# Designing a minibinder against a YdhG-like protein

The target was a YdhG-like domain-containing protein from Eubacteriales, possibly a single domain of it.

Target sequence: MSYNTNDIMGYAQDPIVFSNEQGGNELYEKVKEVMVYGINENGLPATMFEDTIKSGGMFGTKCPLLMIRHSDSSCRFFMIGIFVYGNQVMFALFGESAENTKYNRKQYYQENGNFIKAALIKPDEFKLQSELQWREDILNVFNNATH

Starting binder: MNPMLITELDLQKNHVVYQMKKVGATKKQVQELKDVANKLIDKDFTIENFEKAIKVIKKLEKEIKDEELFKSLEKLEKIAKNMKEVYIEEEAAS

Computed backbone of the complex, before any changes:
């Protein structure tokens, strides 16, 4: 499956740009190794798999994506996209939460006049806090490894 | 045009749209931003298109009360302005 930036949730952190003196594939493999190690060391409930992400419109190119999904929820994930352009590499870090998924579905129903279905969607504050903590834990693994 | 600038615009626009939806921005506001940004993301580079995008972003900055979203709109404006400057320099050099 390929992801499109138009479907991506907001930034978990501002993108990080590095000089591409060693090559984007080498940096991608290092990040993948670091994330596996850090997730396991901290006992985080996550599974990882590789995918691709496309930036830009019709003429965008596919770039590597590291997908990190919560073990118990298909609606919670963290994504690390790697965009290589010449001598620069950008790491874009995205997070999705069940809160945002509920909000988007609620808005969809409201816009299409299905106010009954929209009213049934209510965010759960305890689940939101758990999702934010999990995302923060994943983000800290990345930041501890890249600093 | 450096493809990294296009990617920066695209990703920042997506983040702004995400934030707009969270604060209850209207469908019209969201679509207006998408329309002008997507022309640039699709590489339809003209002075008119850059100026339209910057104008829409500034309009949204005035309409939005949320401080975090306002900052994200300012960042989007800076990216669009930087792209316009690069476009002008490349046109002058050719």
């Amino acid at each position: 499956m390929s992801y499109n930036t138009n479907d991506i949730m907001g930034y978990a952190q501002d993108p990080i740009v590095f000089s591409n003196e060693q090559g984007g594939n080498e940096l991608y493999e290092k990040v993948k190794e670091v994330m596996v190690y850090g997730i396991n060391e901290n006992g985080l409930p996550a599974t990882m798999f590789e995918d691709t992400i496309k930036s830009g419109g019709m003429f965008g190119t596919k770039c590597p994506l590291l997908m990190i999904r919560h073990s118990d929820s298909s609606c919670r994930f963290f994504m690390i996209g790697i965009f290589v352009y010449g001598n620069q590499v950008m790491f874009a870090l995205f997070g999705e939460s069940a809160e945002n998924t509920k909000y988007n579905r609620k808005q969809y129903y409201q816009e299409n006049g299905n106010f009954i279905k929209a009213a049934l969607i209510k965010p759960d504050e305890f689940k939101l806090q758990s999702e934010l903590q999990w995302r923060e834990d994943i983000l800290n693994v990345f930041n501890n490894a890249t600093h | 045009m450096n493809p990294m600038l296009i990617t920066e615009l695209d990703l920042q626009k997506n983040h702004v749209v995400y934030q707009m939806k969270k604060v209850g921005a209207t469908k019209k506001q969201v679509q207006e931003l998408k329309d002008v940004a997507n022309k640039l993301i699709d590489k339809d580079f003209t002075i008119e298109n850059f100026e339209k995008a910057i104008k829409v972003i500034k309009k949204l900055e005035k309409e939005i009360k949320d401080e975090e979203l306002f900052k994200s709109l300012e960042k989007l404006e800076k990216i669009a302005k930087n792209m316009k400057e690069v476009y002008i320099e490349e046109e002058a050099a050719s």

All structures and binding effects described here were computed, and none was measured.

## 1. Met4→Ile, Glu8→Tyr and His15→Glu

The first candidate changed three residues in the binder's first helix. Met4 lay against the target's Tyr85, Gln88, Val89 and Met90, while Glu8 only grazed its Tyr11 and Met90. His15 rested on the target's Gly10 and Tyr11, hydrogen-bonding to the latter's backbone.

The complex was predicted to bind far more tightly than the starting one, and this candidate became the parent sequence, the base for further changes.

The binder shifted, and Ile4 met the target's Pro15, Phe83, Val84, Tyr85, Gln88 and Met90. Tyr8 lay along target residues Ala12 to Pro15 and against Met90, hydrogen-bonding to both the side chain and backbone of Asp14. Glu15 kept little contact, and the binder's Asn2 gained a hydrogen bond to the backbone of the target's Tyr85. Better burial at positions 4 and 8 probably outweighed the lost contacts, although no change was tested alone.

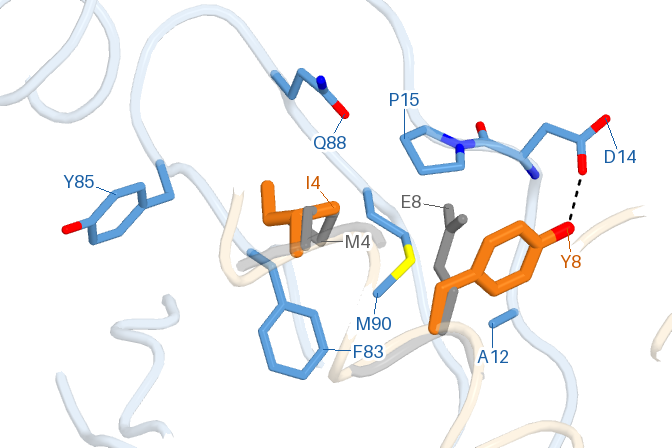
Met4→Ile and Glu8→Tyr near the target's Asp14, Pro15, Phe83 and Met90, with the old binder laid onto the new pose, old side chains gray, new ones orange and target residues blue. Only one of the repeated predictions is pictured each time, with dashes for its possible hydrogen bonds; some don't hold up in repeat predictions, and the text doesn't count them.

## 2. Ile4→Pro, Tyr18→Lys and Lys75→Arg

The binder's Ile4 occupied the largely hydrophobic patch around the target's Phe83. Tyr18 touched the target's Met9, and Lys75, in the fourth helix, hydrogen-bonded to the backbone of its Ala12.

The changes were a large predicted setback, and the parent sequence stayed. No reliable binding arrangement emerged, so there were no new contacts to inspect. Proline lacks a backbone NH and reaches less far than isoleucine, so it may have disturbed the helix or underfilled the patch.

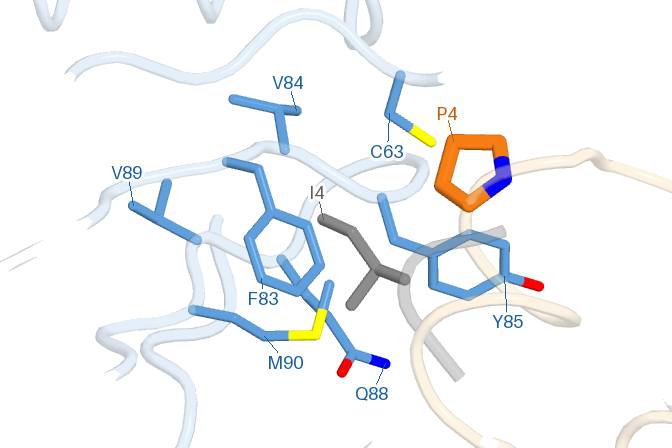
Ile4→Pro beside the target's Phe83, Tyr85 and Met90.

## 3. Pro3→Asp, Ile4→Lys and Ile41→Ala

The binder's Pro3 sat against the target's Thr61, Cys63 and Tyr85, with Ile4 on the adjoining patch. Ile41, in the second helix, touched the target's Ser55.

In summary, predicted binding moved sharply downward, and the model could not place the binder with confidence. Two charges had replaced nonpolar contacts, and the cost of stripping water from them was a plausible cause.

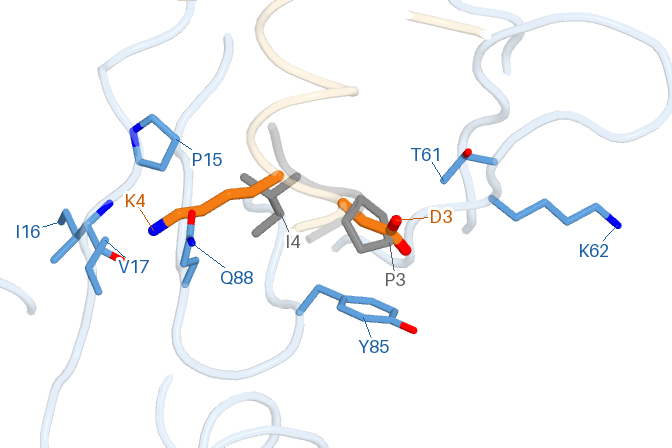
Ile4→Lys and Pro3→Asp, laid onto the parent's pose, near the target's Pro15, Thr61 and Tyr85.

## 4. Tyr8→Asn and Lys43→Asn

The binder's Tyr8 covered the target's loop around Asp14 and hydrogen-bonded to it. Lys43, in a binder loop, only brushed the target's Phe59 and Thr61.

Binding after these changes was tentatively predicted to be much reduced, with no trustworthy pose. Asparagine can form hydrogen bonds but lacks tyrosine's reach and broad ring, making position 8 the likelier source of the loss.

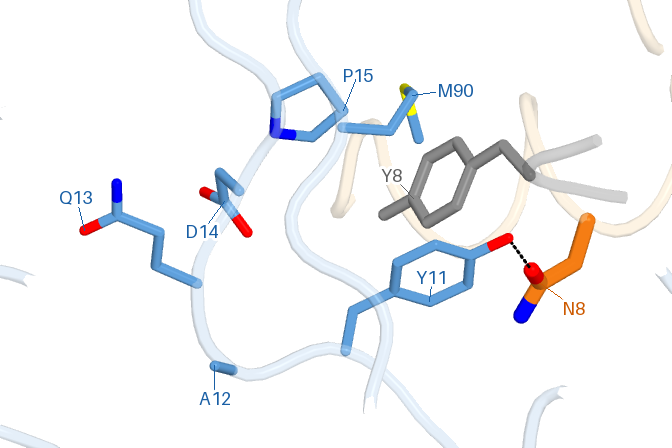
Tyr8→Asn beside the target's Ala12, Asp14 and Pro15.

## 5. Asn2→Lys, Glu15→Asp and Lys43→Leu

Just ahead of the binder's first helix, Asn2 lay against the target's Tyr85 and hydrogen-bonded to its backbone. The binder's Glu15 and Lys43 made only glancing contacts.

This complex was predicted to bind far less tightly than the parent's, and its geometry was uncertain. Lysine may have been unable to reproduce the short amide's hydrogen bond, though the other changes could have contributed.

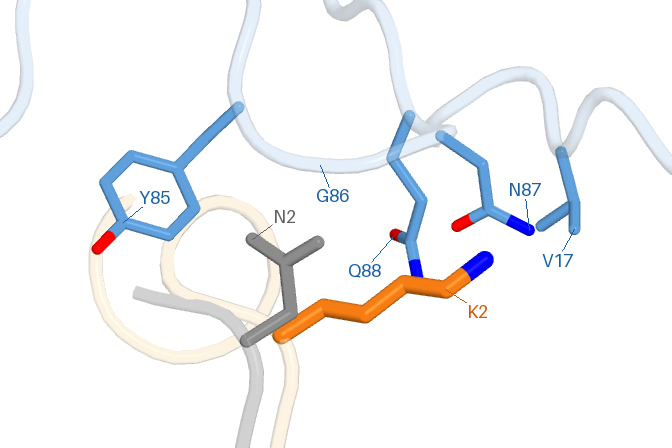
Asn2→Lys, laid onto the parent's pose, near the target's Tyr85, Gly86 and Gln88.

## 6. Asn2→His, Thr7→Ile and Lys75→Trp

The binder's Asn2 and Lys75 hydrogen-bonded to the target's backbone at Tyr85 and Ala12, respectively. Thr7 rested on the target's Phe83 and Met90.

The combination was likely a major setback, since the prediction found no dependable complex. Isoleucine seemed chemically suited to its nonpolar neighbours, so suspicion fell more on the two rings that replaced hydrogen-bonding side chains.

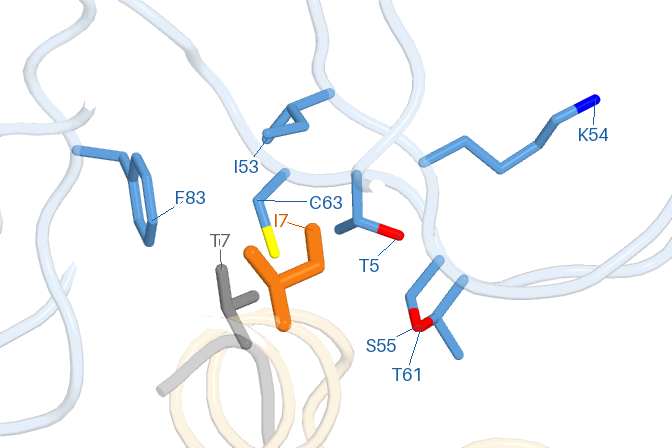
Thr7→Ile near the target's Ile53, Cys63 and Phe83.

## 7. Asn2→Met, Tyr8→His and Leu11→Phe

The binder's Asn2 and Tyr8 hydrogen-bonded to the target's Tyr85 and Asp14, respectively. Leu11, a helical turn beyond Tyr8, contacted the target's Thr5 and Phe94.

The computed direction for binding was steeply downward, with no settled pose. Each change offered a possible explanation: methionine lacked the amide, histidine was shorter than tyrosine, and phenylalanine might have crowded leucine's site.

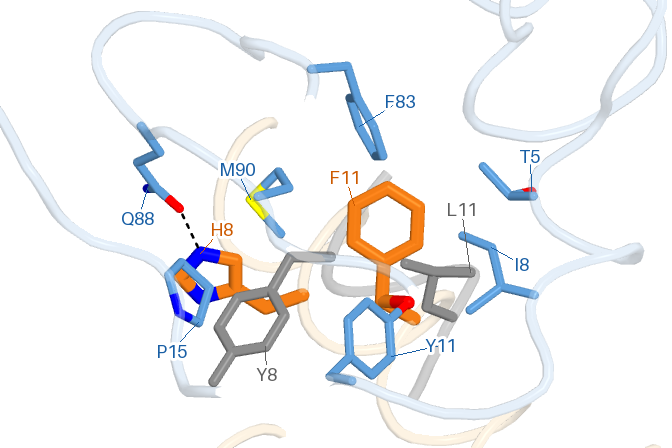
Leu11→Phe and Tyr8→His near the target's Thr5, Pro15 and Phe83.

## 8. Asn2→Arg, Tyr8→Phe and Glu15→Lys

The binder's Asn2 touched the target's Tyr85, Tyr8 spanned the Asp14 loop, and Glu15 skimmed the target's Met9 and Gly10.

Predicted binding was, tentatively, greatly weakened, and no convincing interface formed. Phenylalanine kept the ring but lacked the hydroxyl needed for side-chain hydrogen bonding. That hydroxyl may have mattered, but the simultaneous loss of Asn2 prevented a clean test.

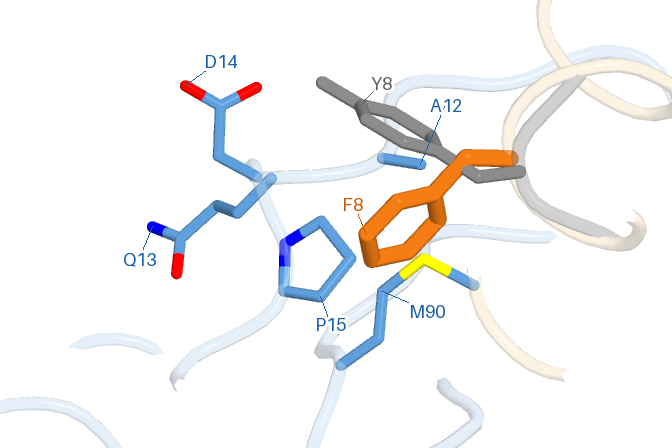
Tyr8→Phe, laid onto the parent's pose, beside the target's Gln13, Asp14 and Pro15.

## 9. Ile4→Met, Tyr8→Lys and Glu15→His

The binder's Ile4 and Tyr8 both pressed against the target's Pro15 and Met90, while Glu15 was peripheral. Two of these changes restored starting residues.

The variant was predicted to bind much more weakly than the parent sequence and could not be positioned reliably. Lysine could in principle pair with the target's Asp14, but a flexible chain was probably a poor substitute for the ring.

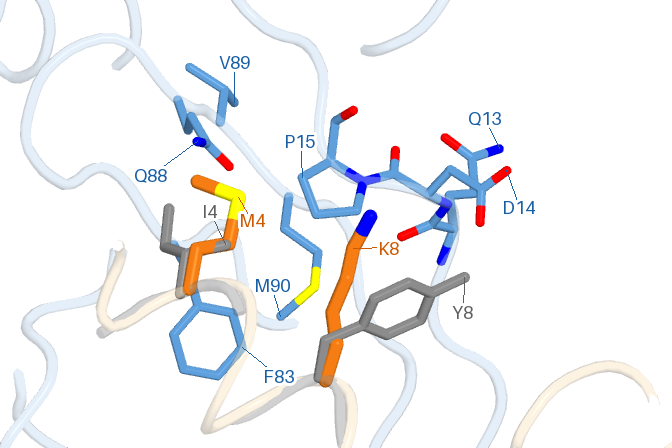
Ile4→Met and Tyr8→Lys, laid onto the parent's pose, near the target's Asp14, Phe83 and Met90.

## 10. Tyr8→Met, Ile41→Lys and Lys75→Arg

The binder's Tyr8 lay along the target's Ala12 to Pro15, Lys75 reached the backbone of that same Ala12, and Ile41 touched the target's Ser55.

The model indicated a severe setback and gave no credible pose. Methionine supplied nonpolar bulk without tyrosine's flat face or hydroxyl, which may have been insufficient for this partly polar loop.

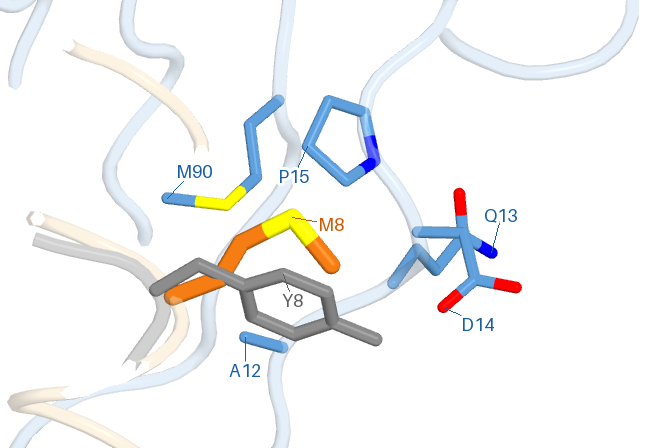
Tyr8→Met, laid onto the parent's pose, beside the target's Ala12, Asp14 and Pro15.

## 11. Ile4→Tyr, Leu5→Ile and Lys43→Gln

The binder's Ile4 nestled among the target's Pro15, Phe83, Tyr85 and Met90. Leu5 made marginal contact with the target's Pro15 and Gln88, as did Lys43 with its Phe59 and Thr61.

Overall, expected binding fell steeply, and the binder's placement was unresolved. With the other two positions so lightly engaged, the simplest inference was that tyrosine was too bulky at position 4.

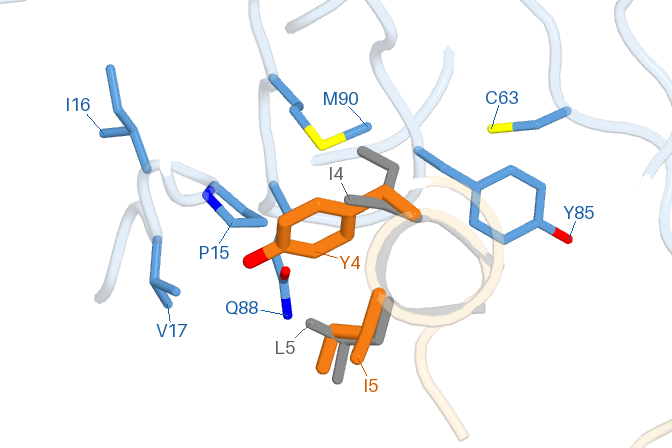
Ile4→Tyr and Leu5→Ile, laid onto the parent's pose, near the target's Pro15, Tyr85 and Gln88.

## 12. Leu11→Ala and Asp42→Pro

The binder's Leu11 leaned on the target's Thr5 and Phe94. Asp42, at the end of the second helix, hydrogen-bonded to the backbone of the target's Gly57.

Modelled binding appeared greatly reduced, with no firm pose. Alanine probably left a hydrophobic gap, while proline removed a hydrogen-bonding side chain and may have strained the helix.

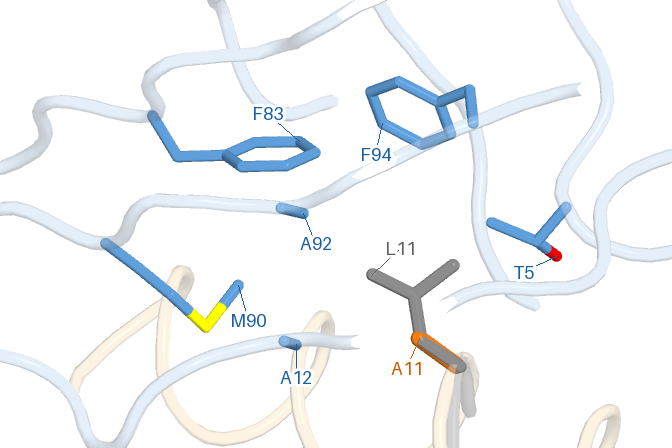
Leu11→Ala, laid onto the parent's pose, near the target's Thr5, Phe83 and Phe94.

## 13. Leu11→Ala, Glu15→Tyr and Asp42→Trp

This candidate again altered the binder's contacts with the target's Phe94 and Gly57, along with Glu15 at the rim near the target's Met9.

Its complex was predicted to be far weaker than the parent's and had no well-defined arrangement. The added rings evidently did not compensate. Because Leu11 and Asp42 were again replaced together, their importance could not be separated.

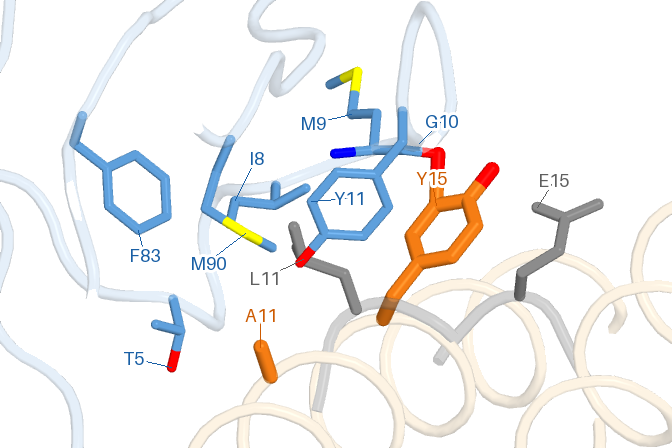
Leu11→Ala and Glu15→Tyr near the target's Thr5, Met9 and Tyr11.

## 14. Tyr8→Arg, Asp10→Asn and Lys43→Thr

The binder's Tyr8 gripped the target's Asp14 loop, and Asp10 hydrogen-bonded to the target's Thr5 and Ser55. Lys43 scarcely reached the target.

These changes were a predicted setback, though a smaller one, and the parent sequence was retained. In a shifted pose, Arg8 only grazed the target's Tyr11, Asp14 and Pro15, and Asn10 lost both hydrogen bonds. Thr43 met the target's Gly56, but the binder's Asn2 lost its hydrogen bond to the target's Tyr85, and Ile4 left the target's Val84 and Tyr85. Losing two anchors had apparently loosened the helix.

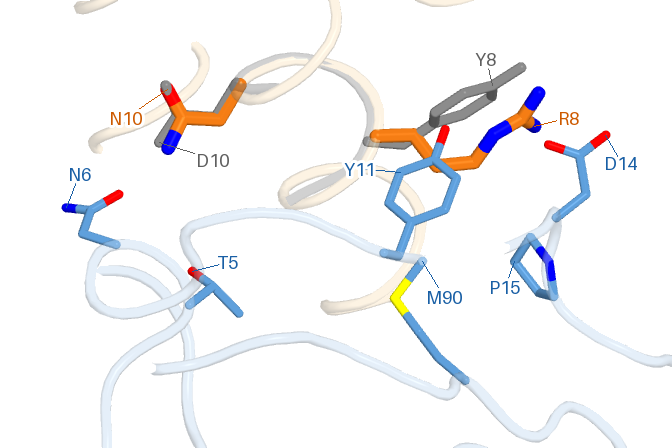
Tyr8→Arg and Asp10→Asn near the target's Thr5, Asn6 and Asp14, with the old binder laid onto the new pose.

## 15. Asn2→Val, Tyr8→Asn and Asp10→Glu

All three original binder residues made hydrogen bonds: Asn2 to the target's Tyr85, Tyr8 to its Asp14, and Asp10 to its Thr5 and Ser55.

The predicted effect on binding was strongly downward, and no pose was convincing. Disturbing three polar anchors at once probably left too little to orient the helix.

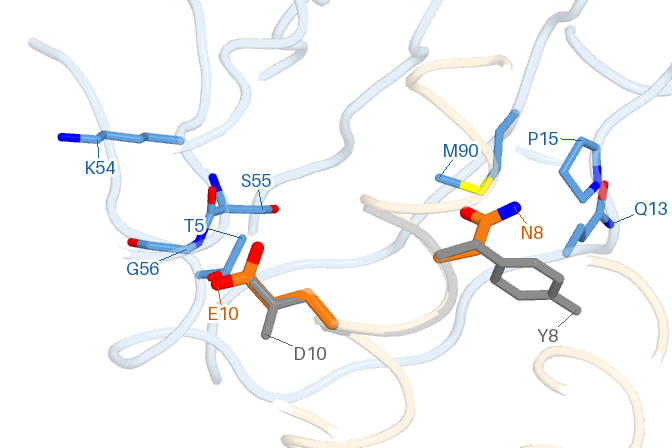
Tyr8→Asn and Asp10→Glu, laid onto the parent's pose, near the target's Thr5, Pro15 and Ser55.

## 16. Ile6→Val, Asp10→Glu and Ile41→Lys

The binder's Ile6, Asp10 and Ile41 all bordered the target's Ser55, Ile6 only faintly. Asp10 also bridged to the target's Thr5.

Binding was provisionally computed to be much poorer, without a reliable structure. Glutamate kept the charge, but its extra carbon may have overshot the two hydroxyls. Lysine at position 41 was another possible cause.

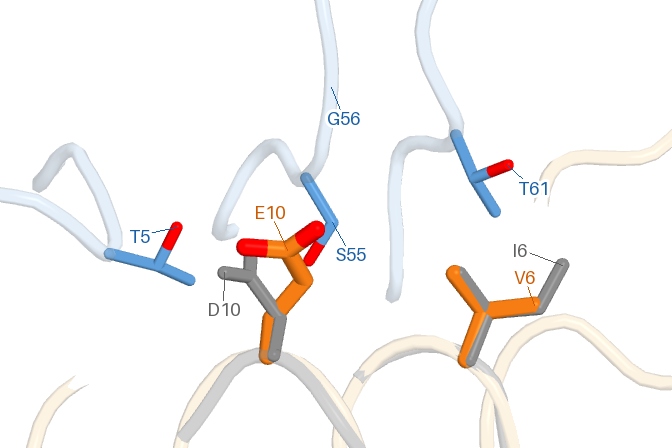
Asp10→Glu and Ile6→Val, laid onto the parent's pose, near the target's Thr5, Ser55 and Thr61.

## 17. Thr7→Ile, Glu15→Arg and Ser72→Glu

The binder's Thr7 lay on the target's Phe83 and Met90, and Glu15 skirted its Met9 and Gly10. Ser72, in the fourth helix, had no lasting target contact.

This complex was predicted to bind more tightly, and the candidate became the parent sequence. Ile7 kept the same partners, Arg15 settled against the target's Tyr11, and Glu72 stayed clear of the interface. The binder's Lys43 gained a hydrogen bond to the backbone of the target's Gly60, while Asp10 packed less against the target's Ser55.

Isoleucine plausibly suited the nonpolar surface better than threonine, and arginine can lie favorably against an aromatic ring, but neither was isolated. Thr7→Ile had also appeared in candidate 6, a reminder that a combination's result does not grade each member.

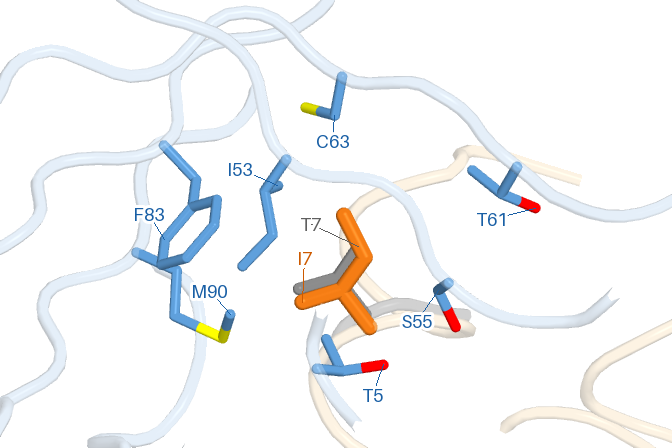
Thr7→Ile near the target's Cys63, Phe83 and Met90.

## 18. Leu40→Ile and Ile64→Leu

Neither the binder's Leu40, in the second helix, nor Ile64, in a loop, touched the target consistently.

The pair was likely an improvement in predicted binding and was carried forward. Both new residues remained away from the target, and the binder's Pro3 lost contact with the target's Thr61. The contacts did not explain the gain, though altered packing within the binder was one possibility.

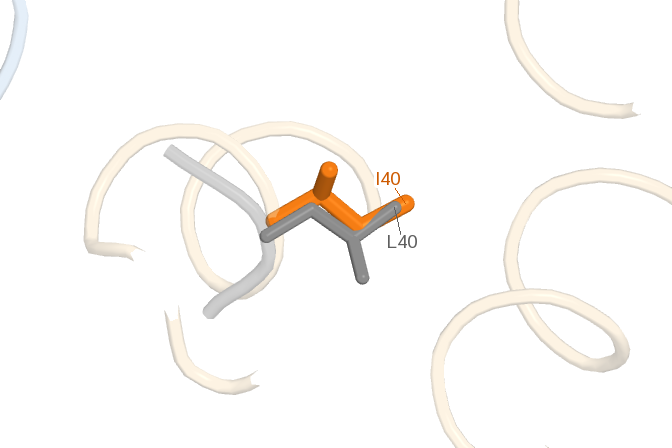
Leu40→Ile, with no target residue close enough to be drawn.

## The resulting design and the target's preferences

Candidate 18 was the best overall, combining the changes from candidates 1, 17 and 18. Its modelled interface was confident, and its predicted binding far exceeded that of the starting binder.

Final binder: MNPILIIYLDLQKNRVVYQMKKVGATKKQVQELKDVANKIIDKDFTIENFEKAIKVIKKLEKELKDEELFKELEKLEKIAKNMKEVYIEEEAAS

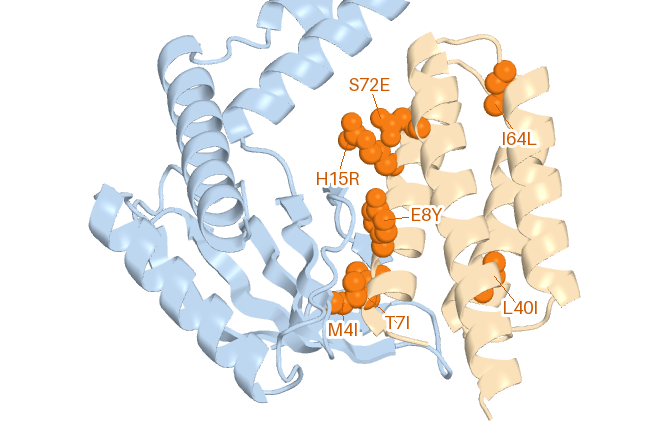
The whole final complex, with the target pale blue, the binder pale orange and side chains that differ from the start as orange spheres.

The predictions favored a first helix with a nonpolar face: Pro3, Ile4, Ile7 and Leu11 covered the target's strand surface formed by Cys63, Phe83, Tyr85, Met90 and Phe94. Medium-sized aliphatic side chains suited binder positions 4, 7 and 11. At position 8 they favored tyrosine, which combined packing on the target's Pro15 and Met90 with hydrogen bonds to its Asp14.

Short polar side chains suited the edges, with the binder's Asn2 meeting the backbone of the target's Tyr85 and Asp10 meeting its Thr5 and Ser55. Arg15 on the target's Tyr11 extended the interface. The binder's Asn14, Asp42, Lys43 and Lys75 added hydrogen bonds to the target's backbone at Thr5, Gly57, Gly60 and Ala12, respectively.

Since changes always came in groups, single-position advice remained an inference. The predictions argued against charge, proline or a large ring at binder position 4, against shrinking or enlarging Leu11, and against replacing Asn2, Tyr8 or Asp10, even with close chemical relatives.